The starting design was an antibody Fv modelled against 50S ribosomal protein L38e from the Asgard group. All structures and binding effects described here were computed, and none was measured.

Target: MPSEITKDRLEEIIQLTIDQNGELRTKRHKGDIKLKFRTKKKLYTIKLPLKEAEAIINDLSSKIDVVGFS

Starting design: VH: QVQLVQSGAEVKKPGASVKVSCKASGYSSTLLFINWVRQAPGQGLEWMGWILTTPGATNYAQKVQGRVTMTADTSTSTAYMDLRSLRSDDTAVYYCARERLFVSGGTPNAMDVWGQGTTVTVSS VL: DIVMTQTPLSLSVTPGQPASISCKSSQSLFLFFNNHRLYWYLQKPGQPPQLLIYEVSNRFSGVPDRFSGSGSGTDFTLKISRVEAEDVGIYYCMQDRRRQPTFGQGTKVEIK

Here is the predicted structure of the unmutated complex.
Amino acid sequence: MPSEITKDRLEEIIQLTIDQNGELRTKRHKGDIKLKFRTKKKLYTIKLPLKEAEAIINDLSSKIDVVGFS
Amino acid sequence: QVQLVQSGAEVKKPGASVKVSCKASGYSSTLLFINWVRQAPGQGLEWMGWILTTPGATNYAQKVQGRVTMTADTSTSTAYMDLRSLRSDDTAVYYCARERLFVSGGTPNAMDVWGQGTTVTVSS
Amino acid sequence: DIVMTQTPLSLSVTPGQPASISCKSSQSLFLFFNNHRLYWYLQKPGQPPQLLIYEVSNRFSGVPDRFSGSGSGTDFTLKISRVEAEDVGIYYCMQDRRRQPTFGQGTKVEIK
């Protein structure tokens, strides 16, 4: 069910998540963060370095709900 | 350089509708939002909503929910804001403003380019 | 909705003197990683608004370094170290934390 993606699909999946009024879940793993994009059909996942993930989380928080990270 | 060019001034009566256009001269990015912001005479700025131009998802301010429709035509690089059931307190200058989200995180996600504004006057 | 309150609403400054504008939000604008979605715009006479400062303290491209932003939580400040004639206009703070952006009521800056 979960689909792991690479960076080249990240903009596509962000666009889909916004379009479907989905949500972004986050989970911290040592020096990385796993981003989980919940859409209507699928959960898309990507693991990114902390700094890169922080930027994406901050930017997306104005457009979709972000949960699971504090 | 991106420029946003808006349609001309409109004079309307209460109860009518108005459709303002906003044409971009460099429509090339994914994750492109067009925001609409209005300013009544002598008043501050009021956000009305945004449209994600592809594929067209919208988010409207609560105050105008139900009276506004935002659309985009990517083939002409033009966004539209349609406001219905006009009242005298809808008299304002209406701005469109571009906002892009970059996944690289190096560029500001903000309303960084604004149109020249469209004056809409609603009077009996 | 998050209410943004600016003080003062009007400011008359002698050329070359500093100016300071306060913006207070009704709720914390704090996000993950000590980040705040707080922005400053300038509307010069007869012009559309233009972006000055994004995410509290980052100057937008082409904005002079005499402009600086600071603050956190609910309290934010825009400072102009030496006001010049081209700085005249209305300054707005804005937040977009919860998918419903709101502006402060504006601060008119003029030269004595």
């Amino acid at each position: 069910m979960p689909s792991e993606i690479t960076k080249d699909r990240l903009e596509e999946i962000i666009q889909l998540t916004i379009d479907q009024n989905g949500e972004l879940r986050t989970k911290r793993h040592k020096g990385d963060i796993k981003l989980k994009f919940r859409t209507k059909k699928k959960l898309y996942t990507i693991k990114l370095p902390l700094k890169e993930a922080e930027a994406i989380i901050n930017d997306l928080s104005s457009k979709i709900d972000v949960v699971g990270f504090s | 350089q991106v420029q946003l060019v808006q349609s001309g001034a409109e004079v309307k009566k209460p109860g009518a509708s108005v459709k303002v256009s906003c044409k971009a001269s460099g429509y090339s990015s994914t994750l492109l939002f067009i925001n609409w912001v209005r300013q009544a005479p002598g008043q501050g700025l009021e956000w009305m909503g945004w449209i994600l131009t592809t594929p067209g998802a919208t988010n409207y301010a609560q105050k105008v929910q139900g009276r506004v429709t935002m659309t985009a035509d990517t083939s002409t690089s033009t966004a539209y804001m349609d406001l219905r059931s006009l009242r005298s307190d809808d008299t304002a200058v209406y701005y469109c403003a571009r906002e892009r989200l970059f996944v690289s995180g190096g560029t500001p996600n903000a309303m960084d380019v604004w149109g020249q504004g469209t004056t809409v006057t609603v009077s009996s | 909705d998050i209410v943004m309150t600016q003080t003062p609403l009007s400011l008359s400054v002698t050329p070359g003197q500093p100016a300071s504008i306060s913006c207070k939000s009704s709720q914390s604008l704090f996000l993950f990683f000590n980040n705040h979605r707080l922005y400053w715009y300038l509307q010069k006479p007869g012009q559309p608004p233009q972006l000055l400062i994004y995410e509290v303290s980052n100057r937008f491209s082409g904005v002079p370094d005499r402009f600086s932003g600071s603050g956190s939580g609910t309290d934010f400040t825009l400072k102009i170290s030496r006001v010049e004639a081209e700085d005249v206009g209305i300054y707005y703070c804005m937040q977009d934390r919860r998918r419903q952006p709101t502006f402060g009521q504006g601060t008119k800056v003029e030269i004595k």

Residues are numbered sequentially along each chain. The heavy chain lay against the target helix bearing Glu11, Ile14, Gln15 and Ile18, while light CDR-L1 covered a second helix around Glu54, Ile57 and Asn58. Both chains met at the target loop from Ser62 to Asp65, where heavy Phe33, Trp50 and Glu99 gathered around target Lys63.

## Design 1

Carrying light F32L + R37F + R97D, the binder was predicted to bind far worse than the starting design. Light Phe32 had rested on target Ile57, Val66 and Phe69, and light Arg37 had hydrogen-bonded to the backbone of target Asn58, whereas light Arg97 was peripheral. The variant could not be placed reliably, so the damage could not be traced to one substitution.

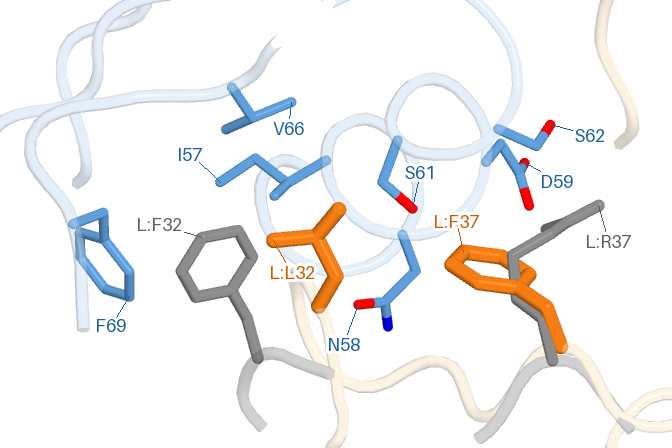
Light F32L + R37F, laid onto the earlier pose near target Ile57, Asn58 and Phe69, with old side chains gray, new ones orange and target residues blue. In every panel, a dashed line is a polar contact in that particular model; the text goes by what most predictions agree on, which may be fewer bonds.

## Design 2

Consider light E55G + R99W, which hurt predicted binding. Light Arg99 had formed a salt bridge with target Asp65 and a hydrogen bond to Asn21. Tryptophan lay against target Ile64 and Asp65 but made neither bond, suggesting that bulk was a poor exchange for charge. Light position 55 had no stable contact before or after.

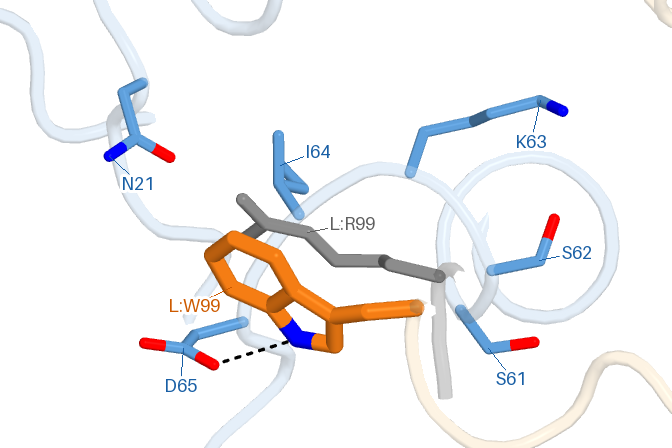
Light R99W beside target Asn21, Ile64 and Asp65.

## Design 3

With heavy L31N + W50F, predicted binding went down. Asparagine at heavy 31 hydrogen-bonded to target Glu11 and Gln15 but gave up leucine's contact with Ile14, while heavy Phe50 still reached target Lys63. The new bonds may not have repaid the lost nonpolar packing, especially as heavy Thr30 and light Arg99 each lost a hydrogen bond.

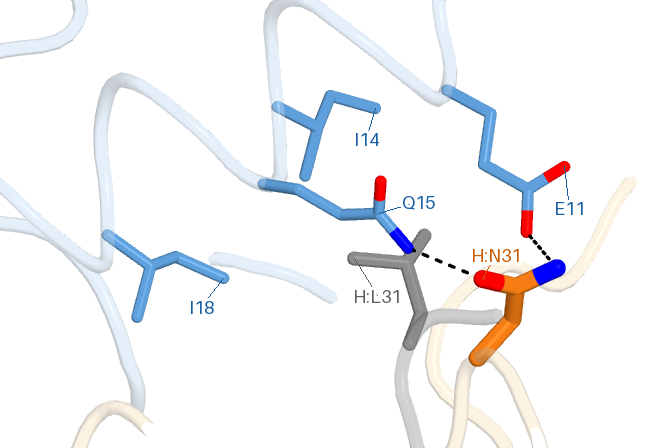
Heavy L31N against target Glu11, Ile14 and Gln15.

## Design 4

In the heavy W50M + light N35Y variant, the modelled interaction was weakened. Light Tyr35 settled against target Glu54 and Asn58, where asparagine had hardly reached, and heavy Met50 kept contact with target Lys63. A flexible methionine may have supported that lysine less well than a broad indole ring. Heavy Thr30 also lost its bond to target Glu11.

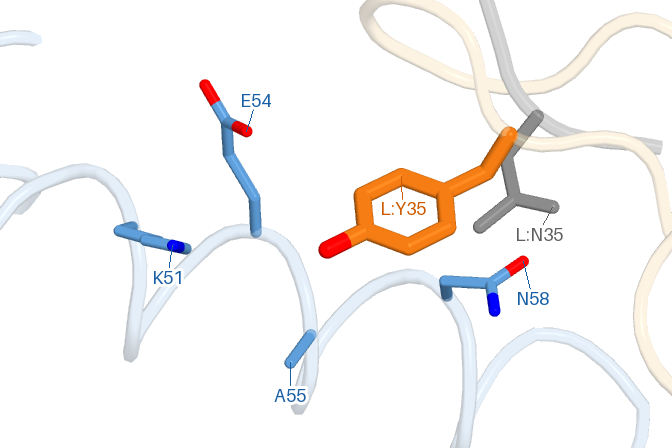
Light N35Y near target Glu54 and Asn58.

## Design 5

Carrying heavy L31G + heavy F33Y + light F33L, the binder was expected to bind much more poorly, and no dependable pose emerged. All three original residues had supplied packing: heavy Leu31 on target Ile14, heavy Phe33 on target Ile18 and Lys63, and light Phe33 on a patch including target Ile33, Leu50 and Ile57. Disturbing both chains at once was probably too costly.

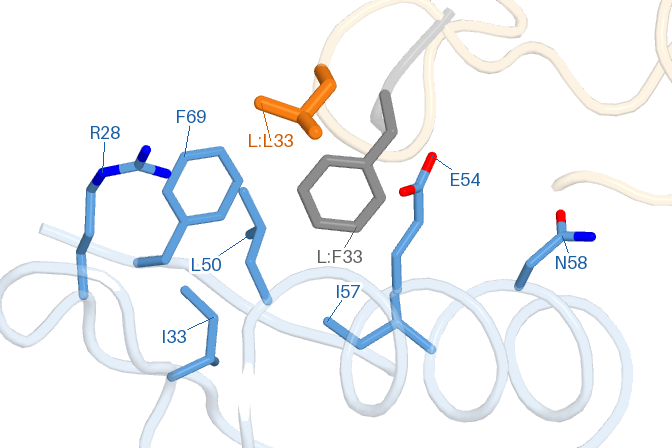
Light F33L with target Ile33, Leu50, Ile57 and Phe69.

## Design 6

Next came heavy T30I + light F33Y, which left predicted binding about the same. Heavy Ile30 replaced a hydrogen bond to target Glu11 with packing against Glu11 and Gln15. Light Tyr33 made the opposite trade, giving up hydrophobic contacts while bonding to target Arg28. Gains and losses may have cancelled, and the starting design remained the current lead.

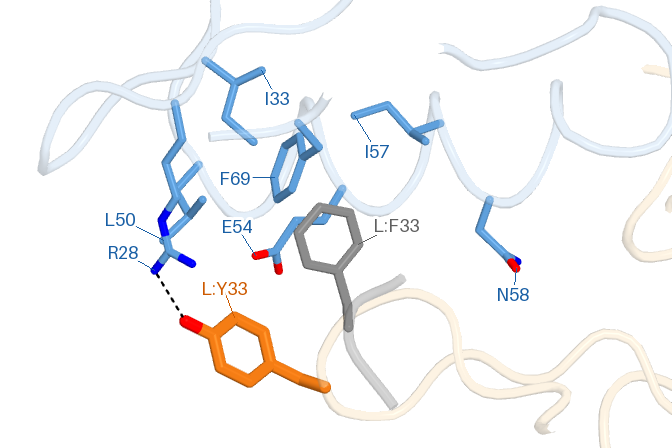
Light F33Y near target Arg28 and Glu54.

## Design 7

With heavy N109S + light N35H + light R99G, computed binding stayed roughly level. Light Gly99 lost arginine's bonds to target Asn21 and Asp65, and heavy Ser109 lost asparagine's bond to target Asp59. New hydrogen bonds, from light His35 to target Asn58 and heavy Ser104 to target Glu11, perhaps compensated. The substitutions were not kept, but they suggested that the Asp65 salt bridge was not indispensable.

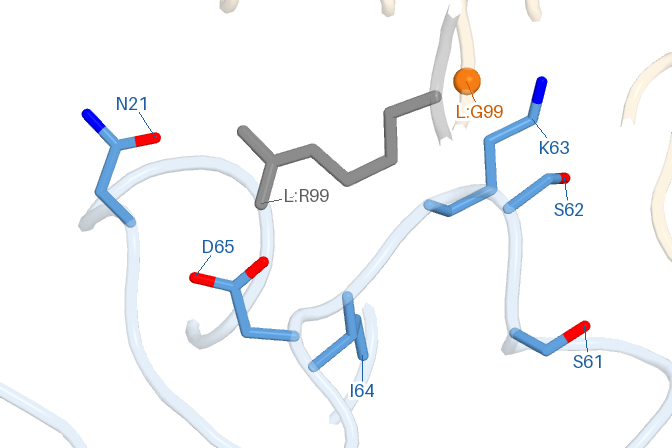
Light R99G beside target Asn21, Ser62 and Asp65.

## Design 8

In the heavy F102S + light F32P variant, the predicted interaction was strengthened, and this became the current lead. The direct contacts did not explain why: heavy position 102 only grazed the target before and after, and light Pro32 abandoned packing on target Ile57, Val66 and Phe69. Light Arg37 did gain a salt bridge to target Asp59, so a change in loop shape may have contributed.

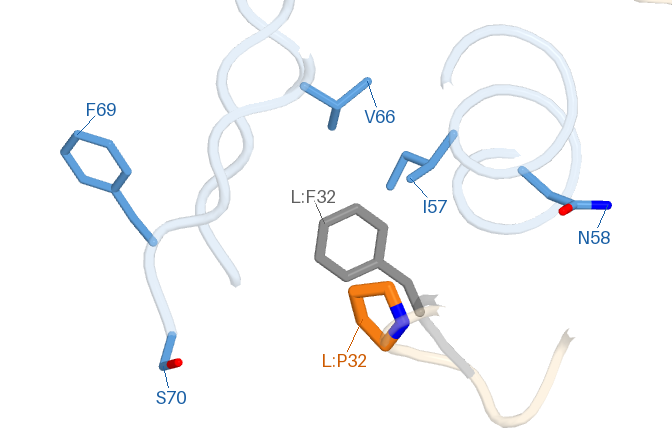
Light F32P with target Ile57, Val66 and Phe69.

## Design 9

Carrying heavy F33D + light F33L + light R97Y, the binder was predicted to bind far worse than the new lead and had no reliable pose. Aspartate put a charge where heavy Phe33 had covered target Ile18 and Lys63, and leucine removed the light-chain ring lying on target Leu50, Glu54 and Ile57. Either seemed a likelier cause than the change at peripheral light 97.

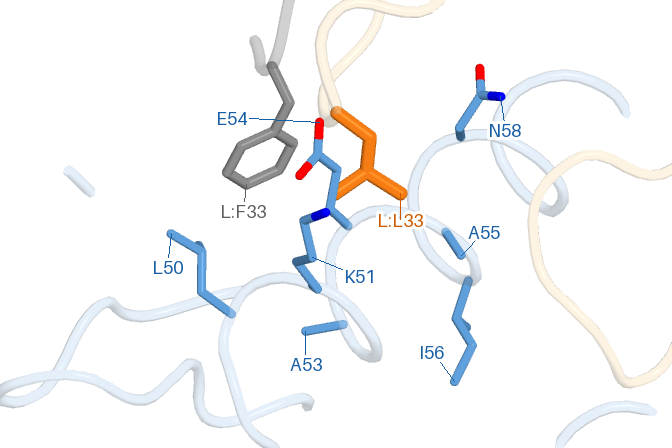
Light F33L, laid onto the earlier pose near target Leu50 and Glu54.

## Design 10

Now take light F33H + R99S, which hurt modelled binding. Of phenylalanine's target partners, the more polar light His33 retained only Ile57. Light Ser99 made a backbone hydrogen bond with target Ser62 but no longer reached Asn21 or Asp65. New bonds from heavy Ser102 to target Asp59 apparently fell short of covering these losses.

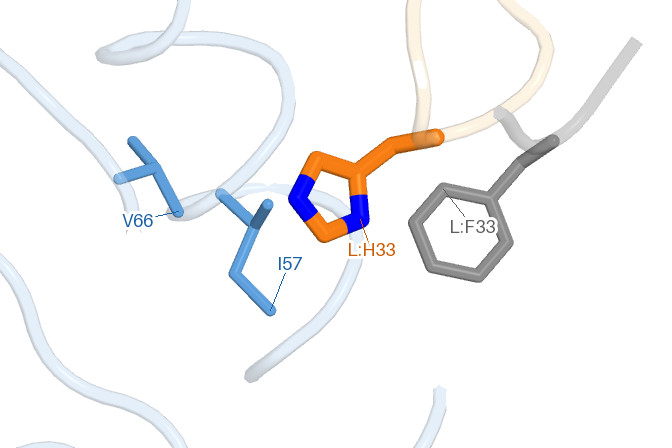
Light F33H near target Ile57 and Val66, with the old binder laid onto the new pose.

## Design 11

With heavy P55V + heavy V103L + light R99K, predicted binding went up, and all three were carried forward. The longer heavy Leu103 added target Ile14 to its contacts with Leu10 and Glu11, a plausible hydrophobic gain. Heavy Val55 stayed on target Gln15 and Asp19, and light Lys99 preserved the salt bridge to target Asp65 without arginine's hydrogen bonds. No substitution could be credited alone.

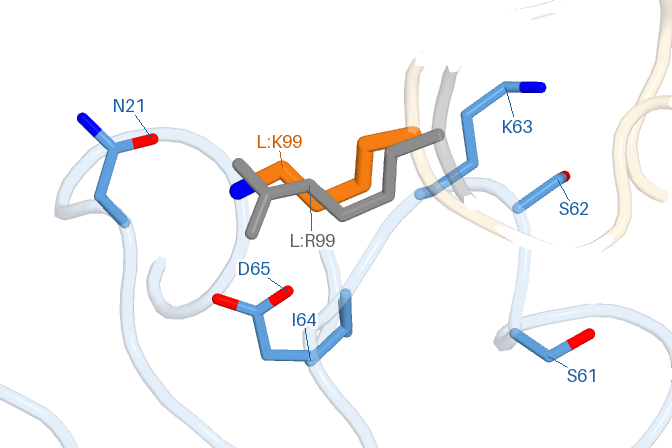
Light R99K beside target Asn21, Lys63 and Asp65.

## Design 12

In the heavy W50V + light D96N variant, the computed interaction was weaker than in the current lead. Heavy Trp50 had spanned target Ile18 and Lys63, whereas the much smaller valine scarcely reached the lysine. Light Asn96 drew away from target Ser62, and heavy Leu103 lost target Leu10 and Ile14. Looser packing was the likely cost.

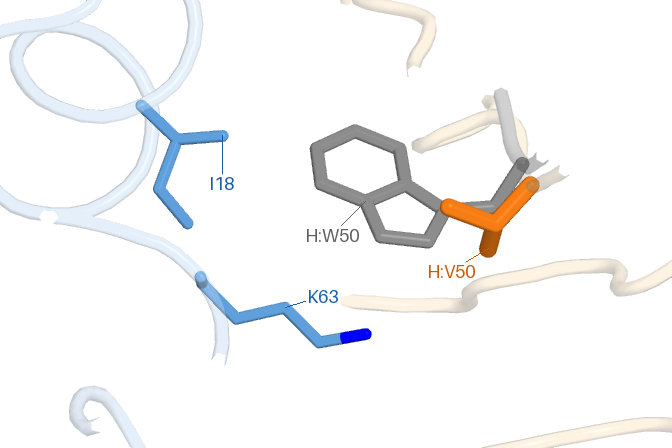
Heavy W50V with target Ile18 and Lys63.

## Design 13

Carrying heavy L31Y + light D96A, the binder was expected to bind less well. Heavy Tyr31 added contact with target Glu11, but heavy Phe33 lost target Ile18 and heavy Leu103 lost target Ile14, perhaps displaced by the larger ring. The short light Ala96 also gave up most of the contact with target Ser62.

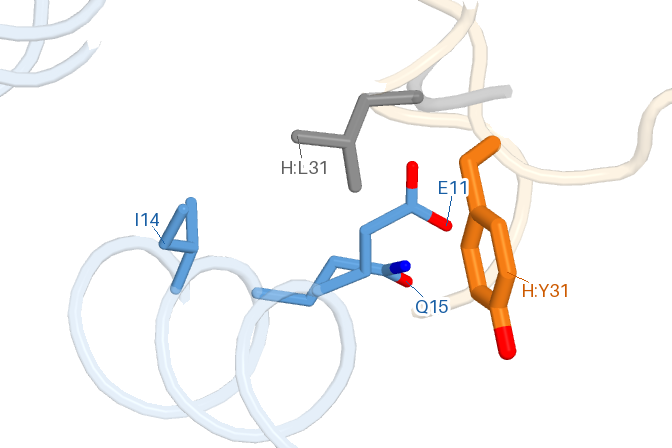
Heavy L31Y against target Glu11, Ile14 and Gln15.

## Design 14

Consider heavy F33R + light L31Y + light P32D, which badly hurt predicted binding and left the pose uncertain. Charges replaced heavy Phe33, next to target Ile18 and Lys63, and light Pro32, next to target Phe69. Both may have been costly to bury, and arginine could have repelled the lysine. Tyrosine also added bulk where light Leu31 had met target Asn58 and Ser61.

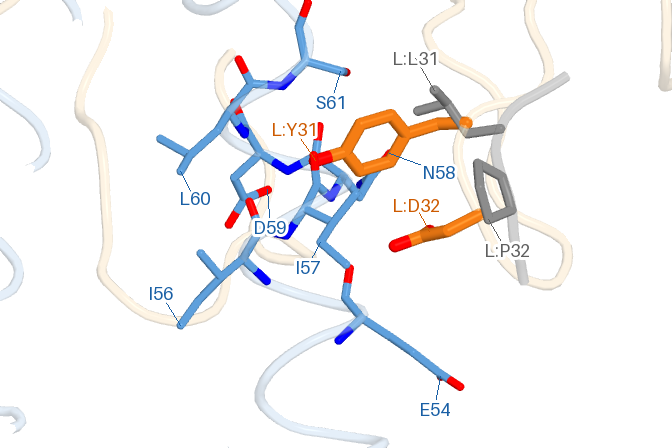
Light L31Y + P32D, laid onto the earlier pose near target Ile57, Asn58 and Ser61.

## Design 15

With heavy F33L + heavy W50E + light K99L, modelled binding fell steeply. No trustworthy complex was obtained, but the old contacts suggested a reason. Both heavy-chain rings covering target Ile18 and Lys63 were gone, as was the light-chain charge paired with target Asp65.

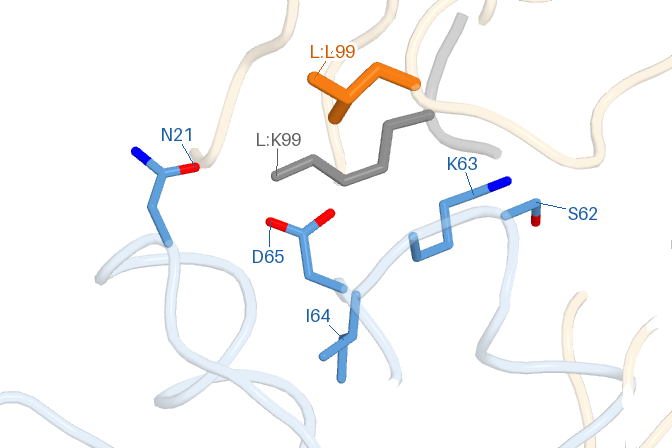
Light K99L, laid onto the earlier pose near target Lys63, Ile64 and Asp65.

## Design 16

In the light D96Y + K99R variant, the predicted interaction was essentially preserved, and the current lead stood. Light Tyr96 kept contact with target Ser62 and hydrogen-bonded to Lys63, while light Arg99 regained its bond to target Asn21. The heavy chain lost packing contacts with target Leu10, Ile18 and Leu60, which may have offset the added bonds.

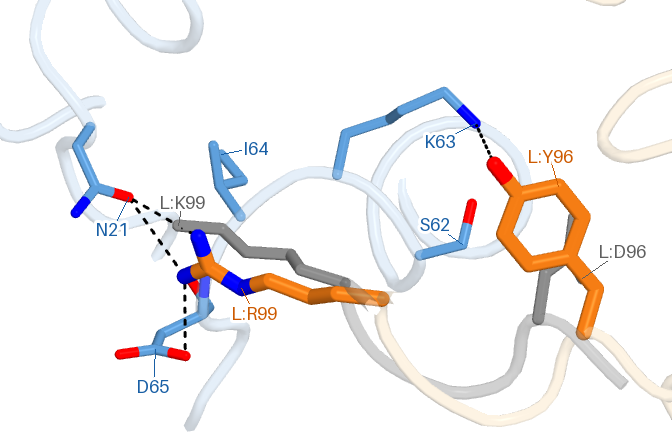
Light D96Y + K99R beside target Asn21, Ser62, Lys63 and Asp65.

## Design 17

Carrying heavy G105P + heavy N109S + light N35H, the binder was predicted to bind better than the current lead and replaced it. Heavy Pro105 rested on target Lys51 and Ala55, where glycine had made no lasting contact, and may also have stiffened CDR-H3. Heavy Ser109 kept the hydrogen bond to target Asp59, and light His35 added one to target Glu54. The individual contributions were not separated.

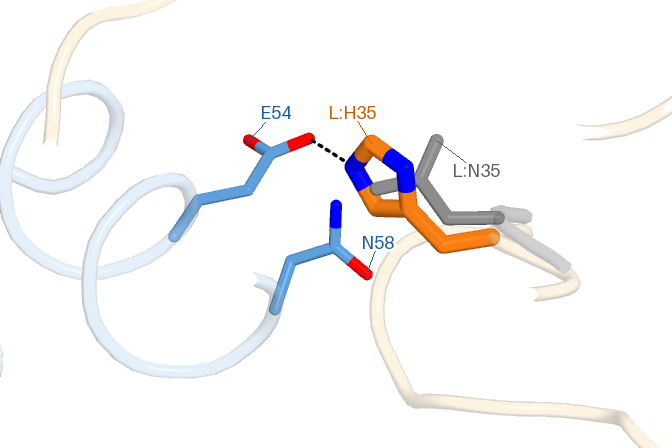
Light N35H with target Glu54 and Asn58.

## What the predictions favored

Design 17 was the best overall, with a confidently modelled interface and far better predicted binding than the start. It carried heavy P55V + F102S + V103L + G105P + N109S and light F32P + N35H + R99K.

Final design: VH: QVQLVQSGAEVKKPGASVKVSCKASGYSSTLLFINWVRQAPGQGLEWMGWILTTVGATNYAQKVQGRVTMTADTSTSTAYMDLRSLRSDDTAVYYCARERLSLSPGTPSAMDVWGQGTTVTVSS VL: DIVMTQTPLSLSVTPGQPASISCKSSQSLFLPFNHHRLYWYLQKPGQPPQLLIYEVSNRFSGVPDRFSGSGSGTDFTLKISRVEAEDVGIYYCMQDRRKQPTFGQGTKVEIK

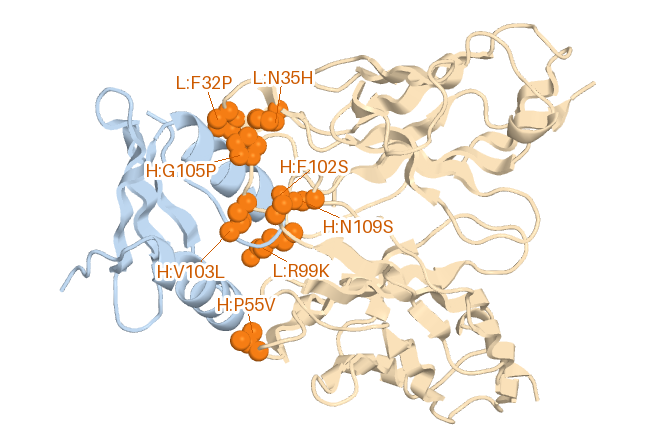
The final complex, with the target pale blue, the binder pale orange and side chains that differ from the start as orange spheres.

Because substitutions always came in groups, preferences at single positions remained inferences. The clearest was for heavy Phe33 and Trp50 around target Ile18 and Lys63, with heavy Glu99 balancing the lysine's charge. Every design replacing either ring was predicted to bind worse. Along target Glu11 to Asp19, the predictions favored aliphatic side chains at heavy 31, 52, 55 and 103.

Target Glu54, Asn58 and Asp59 suited hydrogen-bond donors such as light His35, light Arg37 and heavy Ser109, while the patch around target Leu50 suited phenylalanine at light 33, with tyrosine tolerated. Prolines at light 32 and heavy 105, and a small serine at heavy 102, accompanied predicted gains. Lysine or arginine at light 99 complemented target Asp65, although one combination tolerated glycine. At light 96, aspartate or tyrosine maintained contact with target Ser62.

The predictions argued against putting charges at the hydrophobic contacts, shrinking the aromatic side chains at heavy 33, heavy 50 or light 33, and assuming that extra hydrogen bonds would outweigh lost packing.